# Nanobody substitutions at an acidic, methionine-rich site on ClpS

This site on the bacterial ATP-dependent Clp protease adapter protein ClpS mixes greasy methionines and valines with aspartates and glutamates. A binder has to cover the nonpolar surface without burying carboxylates that lack hydrogen-bond partners. All structures and outcomes here were computed, and none came from an assay.

Target sequence: MAVQGQTREKTRINIREPKHYKVIMHNDDFTSMEFVVEILVDIFKKDTFEAERLMLMVHESGRAVVGIYPYDIAATKVNSALMRAKEEGFPFRMTLEEEK

Starting nanobody: QVQLQESGGGLVQAGGSLRLSCTTSGFPFSILIMSWFRQAPGEEREFVGEIRYYTGETRYADSVKGRFTISRDNAKNTFYLQMNSLKTEDTAVYYCARRRTFHWSDDSEEYFDPWGQGTQVTVSS

The two are predicted to dock like this:
């Protein structure tokens, strides 16, 4: 019995790595720190140690990279975070920045 | 509704020790940074120190470093200020206060909410 050595269909799959985006958290003087840790744990899946460290990094540096994701995932997470901030009345800001 | 209440103040001799308590109630979250302040007559409130919830890290004003220790008991919703080697200049009303904002430029009172009502510590010579 002959072994089929050729694929039947040569669909050319051009698999490019999707562009990745940094999700960046920015400081402000009004958003509560407990809210920020809650966002980092619930939406960005940080453990509580990492969440506290990121929160304090924003305090020291004005901004911190929360995570790096493909665009659709990054945008979805940011939109969820900003919606929760709006519900609480906080001016909390997150932005996207292309990695590279 | 949310409430901080200090207790344990009193009169103590110089060189003595005293432990203050700050009991919390009504908070729908774990307080991430609790701070202690003090205010001598005619002075502004002065930062004493603070404790972080998850890491347990503490920070102290230079004037009390090595003599004061902040700790907490989560089961009792209580924060403590252990004051050792007390000096007459430690005489003040002591307050606990929750650091509210995730960004701040210093330890000014404006970054804290709520505040307790205070407990008097008097150190006699």
């Amino acid at each position: 019995m002959a072994v089929q050595g050729q694929t039947r269909e040569k669909t050319r799959i051009n698999i490019r790595e999707p562009k990745h985006y940094k999700v960046i958290m920015h400081n402000d003087d009004f958003t509560s720190m407990e809210f920020v840790v809650e966002i980092l744990v619930d939406i960005f899946k940080k453990d509580t140690f990492e969440a506290e460290r990121l929160m304090l990094m924003v305090h020291e540096s004005g901004r911190a990279v929360v995570g790096i994701y493909p665009y659709d995932i990054a945008a979805t997470k940011v939109n969820s975070a900003l919606m929760r901030a709006k519900e609480e009345g906080f001016p909390f800001r997150m932005t996207l920045e292309e990695e590279k | 509704q949310v409430q901080l209440q200090e207790s344990g103040g009193g009169l103590v001799q110089a060189g003595g020790s005293l432990r203050l308590s700050c009991t919390t109630s009504g908070f729908p979250f774990s307080i991430l940074i609790m701070s202690w302040f003090r205010q001598a007559p005619g002075e502004e409130r002065e930062f004493v120190g603070e404790i972080r919830y998850y890491t347990g890290e503490t920070r102290y004003a230079d004037s009390v470093k090595g003599r004061f220790t902040i700790s907490r008991d989560n089961a009792k919703n209580t924060f403590y200020l252990q004051m050792n080697s007390l000096k007459t200049e430690d005489t003040a009303v002591y307050y606990c206060a929750r650091r509210r904002t995730f960004h701040w430029s210093d330890d000014s009172e404006e970054y804290f909410d709520p505040w307790g009502q205070g407990t008097q510590v008097t150190v006699s010579s």

Numbering is sequential along each chain and follows no antibody scheme. Each mutant was made from, and compared with, the best design at the time, called the parent.

## Arginine 100 to lysine

In the nanobody's CDR3, Arg100 hydrogen-bonded to the backbone of target Phe30 and paired backbone to backbone with target Met33. Lysine left the prediction about level, and the parent was kept. The Met33 bond, which needs no particular side chain, survived. The Phe30 bond disappeared, apparently at little cost.

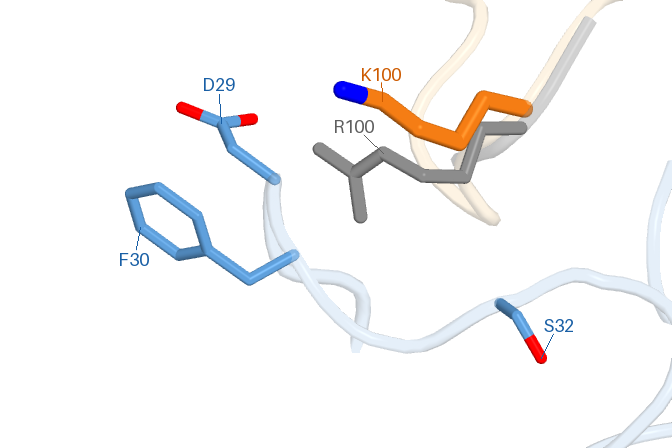
Arginine 100 to lysine, with the old side chain in gray, the new one in orange and target Asp29, Phe30 and Ser32 in blue. Here and below, any dashes link polar atoms that lie close in one sampled model; the description keeps to bonds found in a majority of the models.

## Leucine 32 to phenylalanine, tryptophan 104 to arginine

Leu32 in CDR1 lay against target Met33, Val37 and Met55, while Trp104 in CDR3 touched target Met33 and hydrogen-bonded to His59. The mutant came out far behind in the prediction and could not be placed reliably. Crowding by the phenyl ring or replacement of the indole by a charge could have been responsible.

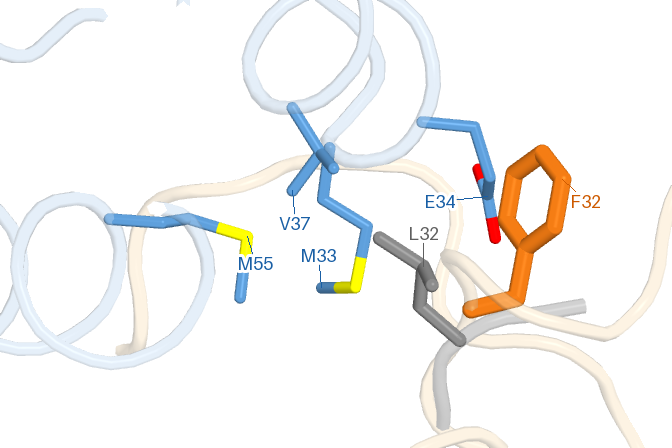
Leucine 32 to phenylalanine, overlaid on the parent's pose beside target Met33, Glu34, Val37 and Met55.

## Tyrosine 54 to phenylalanine, tryptophan 104 to arginine

Tyr54 in CDR2 rested on target Thr48, and binder Trp104 on target Met33 and His59. This pair underperformed badly in silico, with no dependable binding geometry. Suspicion fell on the arginine shared with the previous mutant, although it was never tested alone.

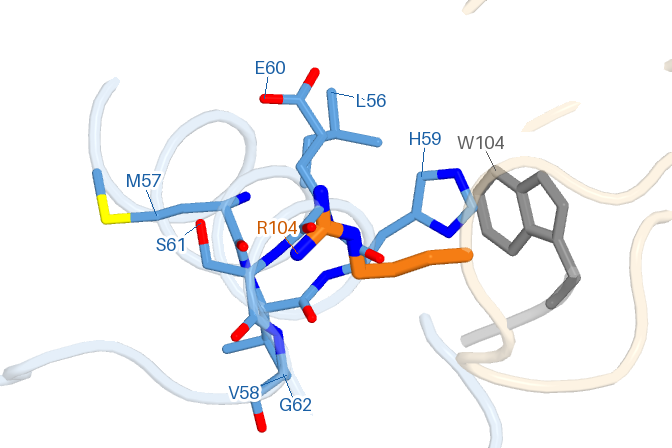
Tryptophan 104 to arginine, overlaid on the parent's pose beside target Leu56 through Gly62.

## Leucine 32 to histidine, histidine 103 to asparagine

Binder Leu32 covered nonpolar surface, while His103 in CDR3 hydrogen-bonded to target Asn27 and Asp29 and touched Asp28 and His59. The predicted effect was strongly negative, and the pose uncertain. A polar imidazole may suit the target's methionines poorly, but the two substitutions could not be separated.

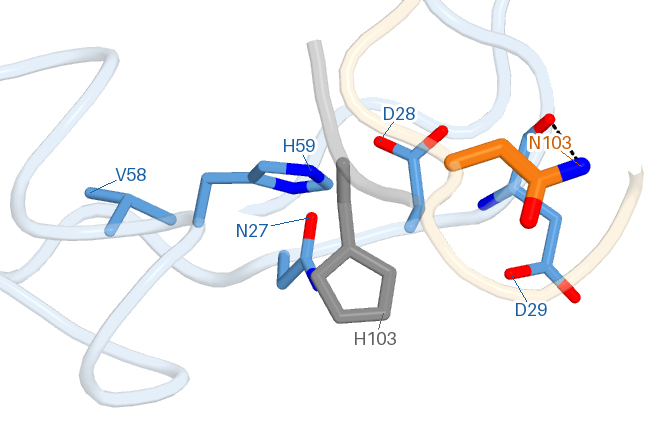
Histidine 103 to asparagine near target Asn27, Asp28, Asp29 and His59.

## Histidine 103 to serine

Binder His103, the partner of target Asn27 and Asp29, was next changed alone. The mutant outperformed the parent in silico and replaced it.

Ser103 touched only target Asn27, and binder Trp104 lost its contact with target Met33. However, target Asp29 gained hydrogen bonds from the binder's Trp104 backbone, Ser105 and Tyr111. The smaller residue probably let the loop settle around that carboxylate, so that its neighbors gained more than it gave up.

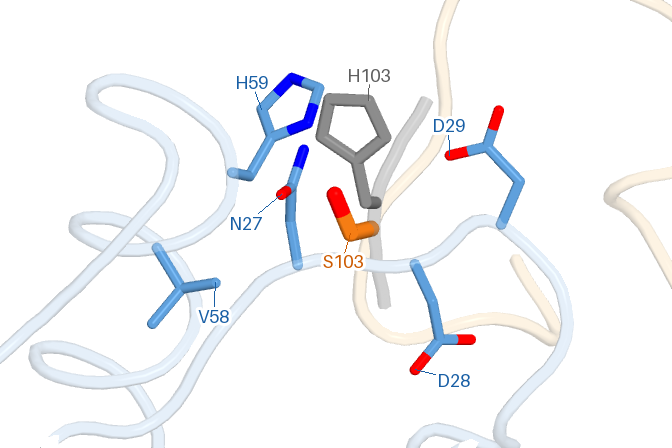
Histidine 103 to serine near target Asn27, Asp28, Asp29 and His59.

## Tyrosine 53 to histidine, serine 103 to alanine

Tyr53 in CDR2 grazed target Glu52, and binder Ser103 sat against target Asn27. The mutant came out behind in the prediction. His53 made a backbone hydrogen bond to Glu52 and Ala103 still met Asn27, but the binder's Trp104 backbone let go of target Asp29. The serine hydroxyl may help shape the loop, though His53 could also have contributed.

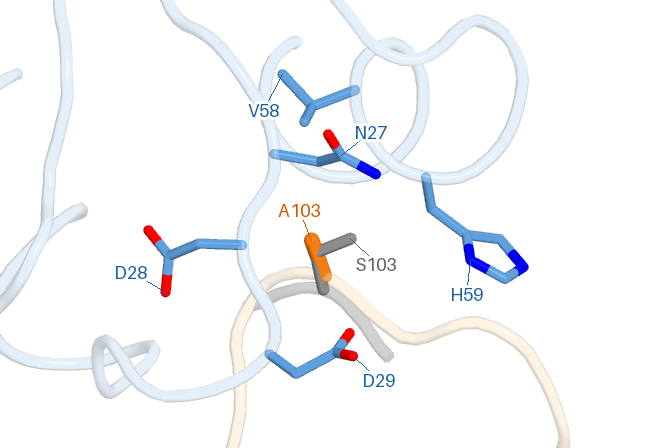
Serine 103 to alanine near target Asn27, Asp29 and His59.

## Tryptophan 104 to glutamate

Binder Trp104 lay against target His59 and hydrogen-bonded to it, while its backbone also engaged target Asp29. The substitution had a large negative predicted effect, and no trustworthy pose emerged. Glutamate removed the aromatic surface and brought negative charge near the target's aspartates, both plausible costs.

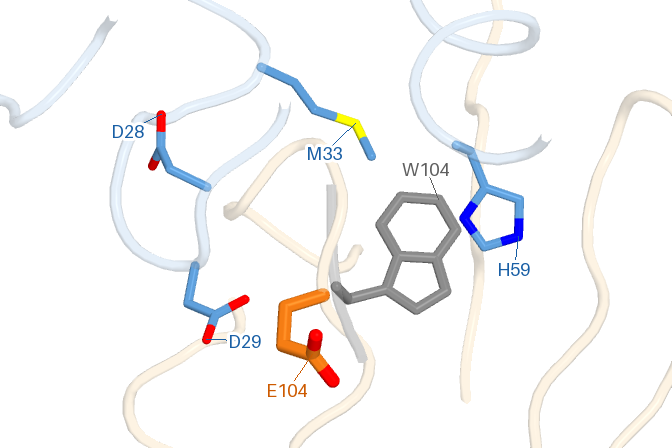
Tryptophan 104 to glutamate near target Asp28, Asp29, Met33 and His59.

## Tryptophan 104 to glycine, serine 105 to proline

Binder Trp104 held target His59, and the adjacent Ser105 bonded to target Asp29 through both backbone and hydroxyl. The mutant underperformed in silico. Gly104 only brushed those residues, and Pro105 made no lasting contact. Glycine has no side chain to pack and proline has no amide hydrogen to donate, which likely explains the losses.

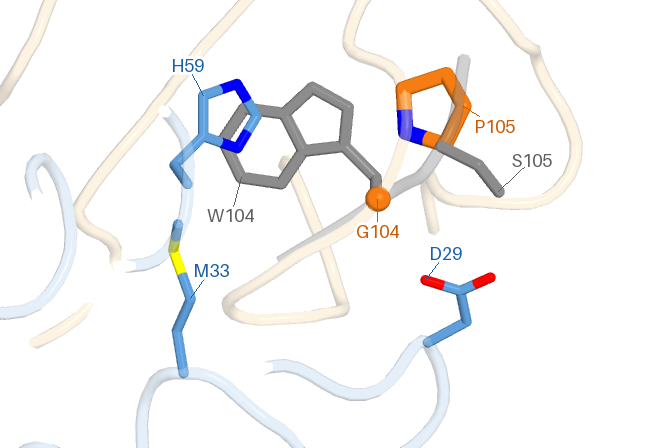
Tryptophan 104 to glycine and serine 105 to proline near target Asp29, Met33 and His59.

## Arginine 100 to tyrosine, phenylalanine 102 to leucine

Binder Arg100 paired with the backbone of target Met33. Phe102, also in CDR3, filled a target pocket whose lining included Met25, Met33, Val36, Met55, Val58 and Phe92. The prediction put this mutant far behind, without a credible placement. Leucine may underfill the pocket, but the tyrosine's share remained unknown.

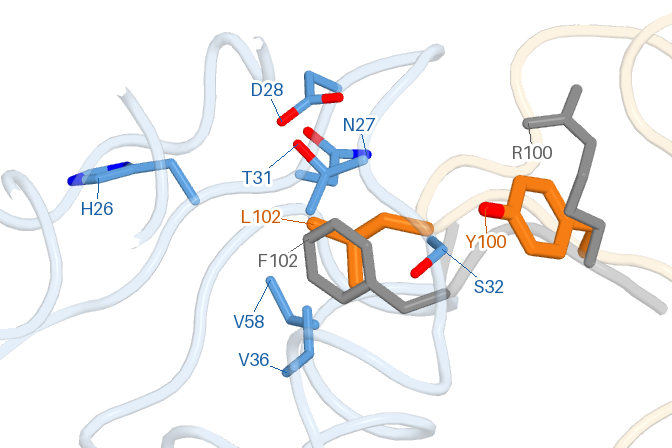
Phenylalanine 102 to leucine and arginine 100 to tyrosine near target Asn27, Thr31, Val36 and Val58.

## Serine 105 to asparagine

Binder Ser105 offered its hydroxyl and backbone to target Asp29. With asparagine there, the predicted effect was strongly negative and the pose unresolved. Asparagine can also donate hydrogen bonds, so the problem was more likely size or geometry than polarity.

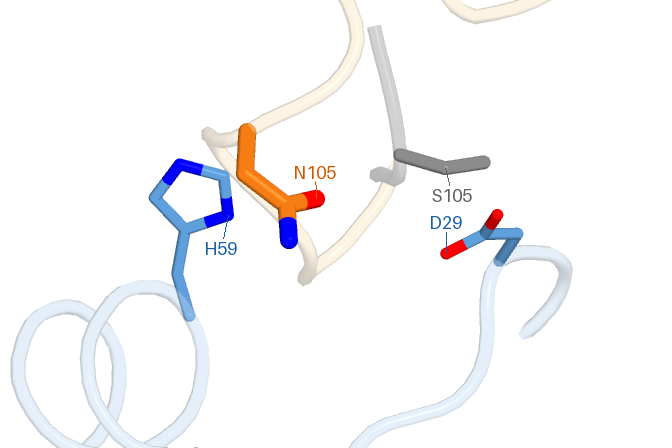
Serine 105 to asparagine, overlaid on the parent's pose beside target Asp29 and His59.

## Serine 30 to threonine, arginine 52 to threonine

Ser30 in CDR1 scarcely reached target Glu34, and Arg52 in CDR2 leaned on target Leu56. The mutant came out ahead in the prediction and became the parent.

Thr30 packed against Glu34, and Thr52 kept the Leu56 contact. Target Glu52 gained contact with binder Leu32 and hydrogen bonds from the backbones of binder Tyr53 and Thr55. Removing a long arginine that formed no salt bridge may have let CDR2 approach the target helix, though this mutant alone could not assign credit.

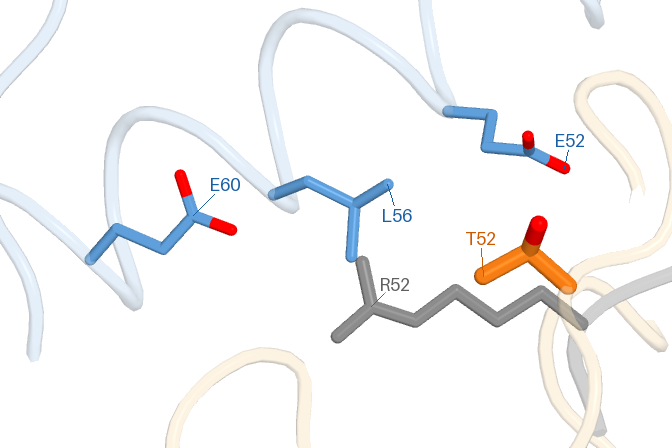
Arginine 52 to threonine near target Glu52, Leu56 and Glu60.

## Arginine 100 to lysine, with Thr30, Thr52 and Ser103

Binder Arg100 still made its backbone bond with target Met33. This time lysine underperformed by a wide margin in silico. That bond persisted and binder Arg98 gained a salt bridge to target Glu34, while binder Leu32 lost target Glu52. These contacts do not explain so large a drop, but a substitution tolerated in one parent evidently need not be tolerated in another.

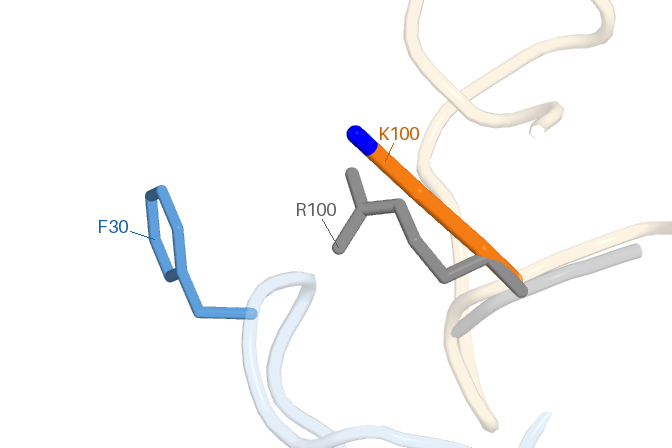
Arginine 100 to lysine beside target Phe30.

## Threonine 30 to serine

Binder Thr30, in contact with target Glu34, was returned to serine. The predicted effect was roughly neutral, so the parent kept threonine. Serine made the same contact, suggesting that the earlier paired gain came mainly from arginine 52 to threonine.

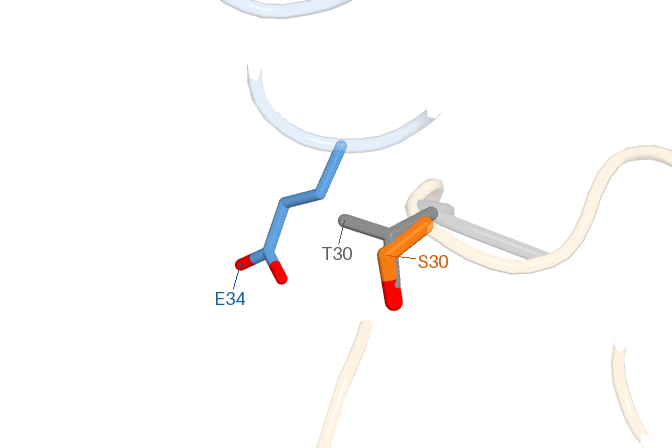
Threonine 30 to serine beside target Glu34.

## Phenylalanine 29 to isoleucine, threonine 101 to asparagine

Phe29 in CDR1 covered target Val37 and Thr48, and Thr101 in CDR3 met target Asp29 and Phe30. The mutant fell far behind in the prediction. Ile29 had no stable contact, and Asn101 only skimmed the surface. Target Asp29 lost its bonds from binder Trp104 and Tyr111, and binder Leu32 left target Glu52. Either substitution could have loosened the wider interface.

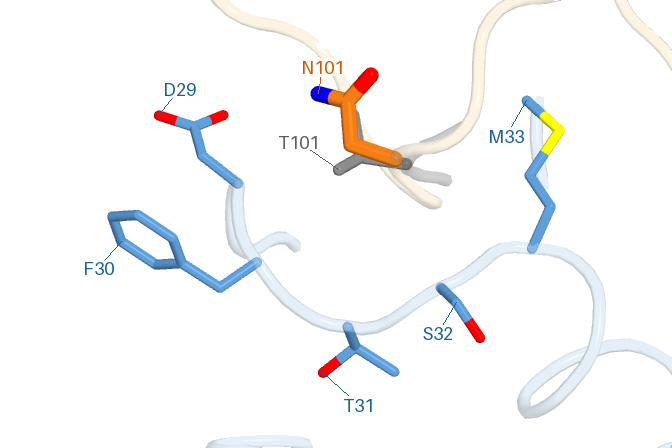
Threonine 101 to asparagine near target Asp29 through Met33.

## Threonine 52 to arginine, tyrosine 54 to phenylalanine

Binder Thr52 touched target Leu56, while binder Tyr54 hydrogen-bonded to target Thr48 and lay against Phe49 and Glu52. The mutant underperformed heavily in silico, leaving its position in doubt. Restoring the bulky arginine probably undid the earlier gain, and deleting the tyrosine hydroxyl may have added to the cost.

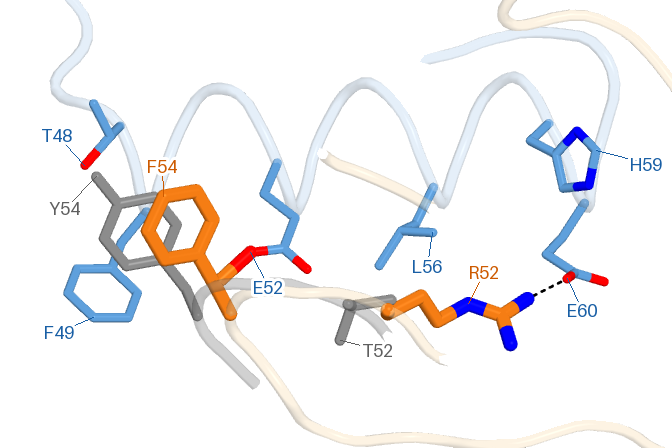
Tyrosine 54 to phenylalanine and threonine 52 to arginine near target Thr48, Phe49, Glu52 and Leu56.

## Threonine 30 to serine, tyrosine 111 to leucine

Binder Thr30 met target Glu34, and Tyr111 in CDR3 hydrogen-bonded to target Asp29. The predicted effect was large and negative. Ser30 lost steady contact and Leu111 hardly reached Asp29. Binder Trp104 also lost its Asp29 bond, and binder Phe102 its contact with target Asp28. Because Ser30 alone had been neutral, the likely cause was leucine, whose side chain cannot hydrogen-bond to a carboxylate.

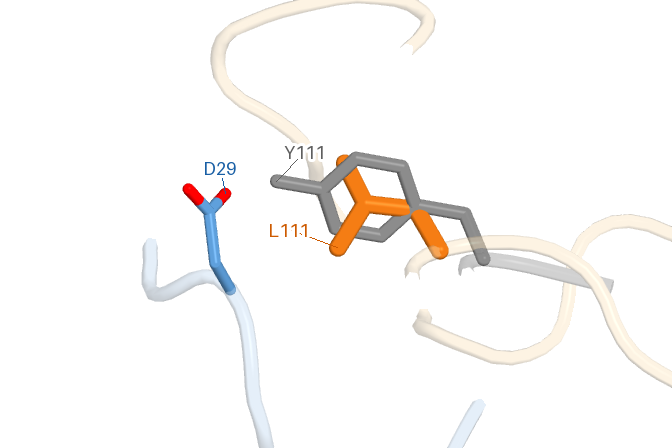
Tyrosine 111 to leucine beside target Asp29.

## The substitutions carried forward

The best design combined serine 30 to threonine, arginine 52 to threonine and histidine 103 to serine. It came out far ahead of the starting nanobody in the prediction, with moderate confidence in the modelled interface.

Final nanobody: QVQLQESGGGLVQAGGSLRLSCTTSGFPFTILIMSWFRQAPGEEREFVGEITYYTGETRYADSVKGRFTISRDNAKNTFYLQMNSLKTEDTAVYYCARRRTFSWSDDSEEYFDPWGQGTQVTVSS

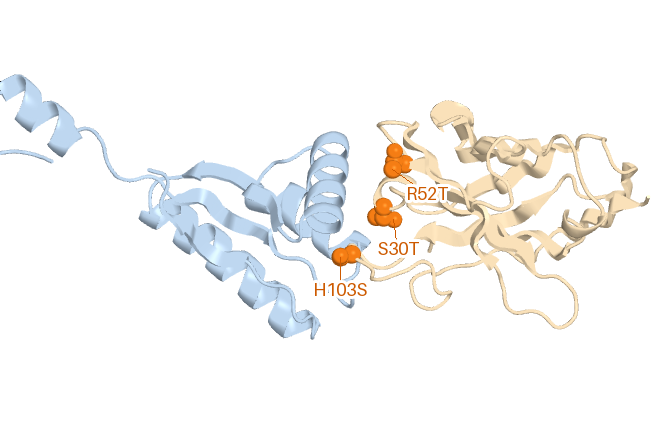
The whole final complex, with ClpS in pale blue, the nanobody in pale orange and the side chains that differ from the start as orange spheres.

## What ClpS wants from a binder

The predictions favor a nonpolar core, with binder Phe102 in the methionine-lined pocket, Leu32 and Ile33 over target Met33, and binder Phe29 on target Val37. None of these was substituted alone, so their individual importance is inferred.

Around that core, they favor neutral hydrogen-bond donors for the target's acids. Binder Ser105, Tyr111 and the Trp104 backbone served target Asp29, while the indole lay on target His59. Binder Tyr53, Tyr54 and Thr55 served target Glu52. Small hydroxyl side chains at binder positions 52 and 103 seemed to make room for both networks, and position 30 accepted serine or threonine.

On the binder, the predictions argue against arginine at 52, histidine at 103, glutamate at 104, asparagine at 105, leucine at 111 and, in the final design, lysine at 100.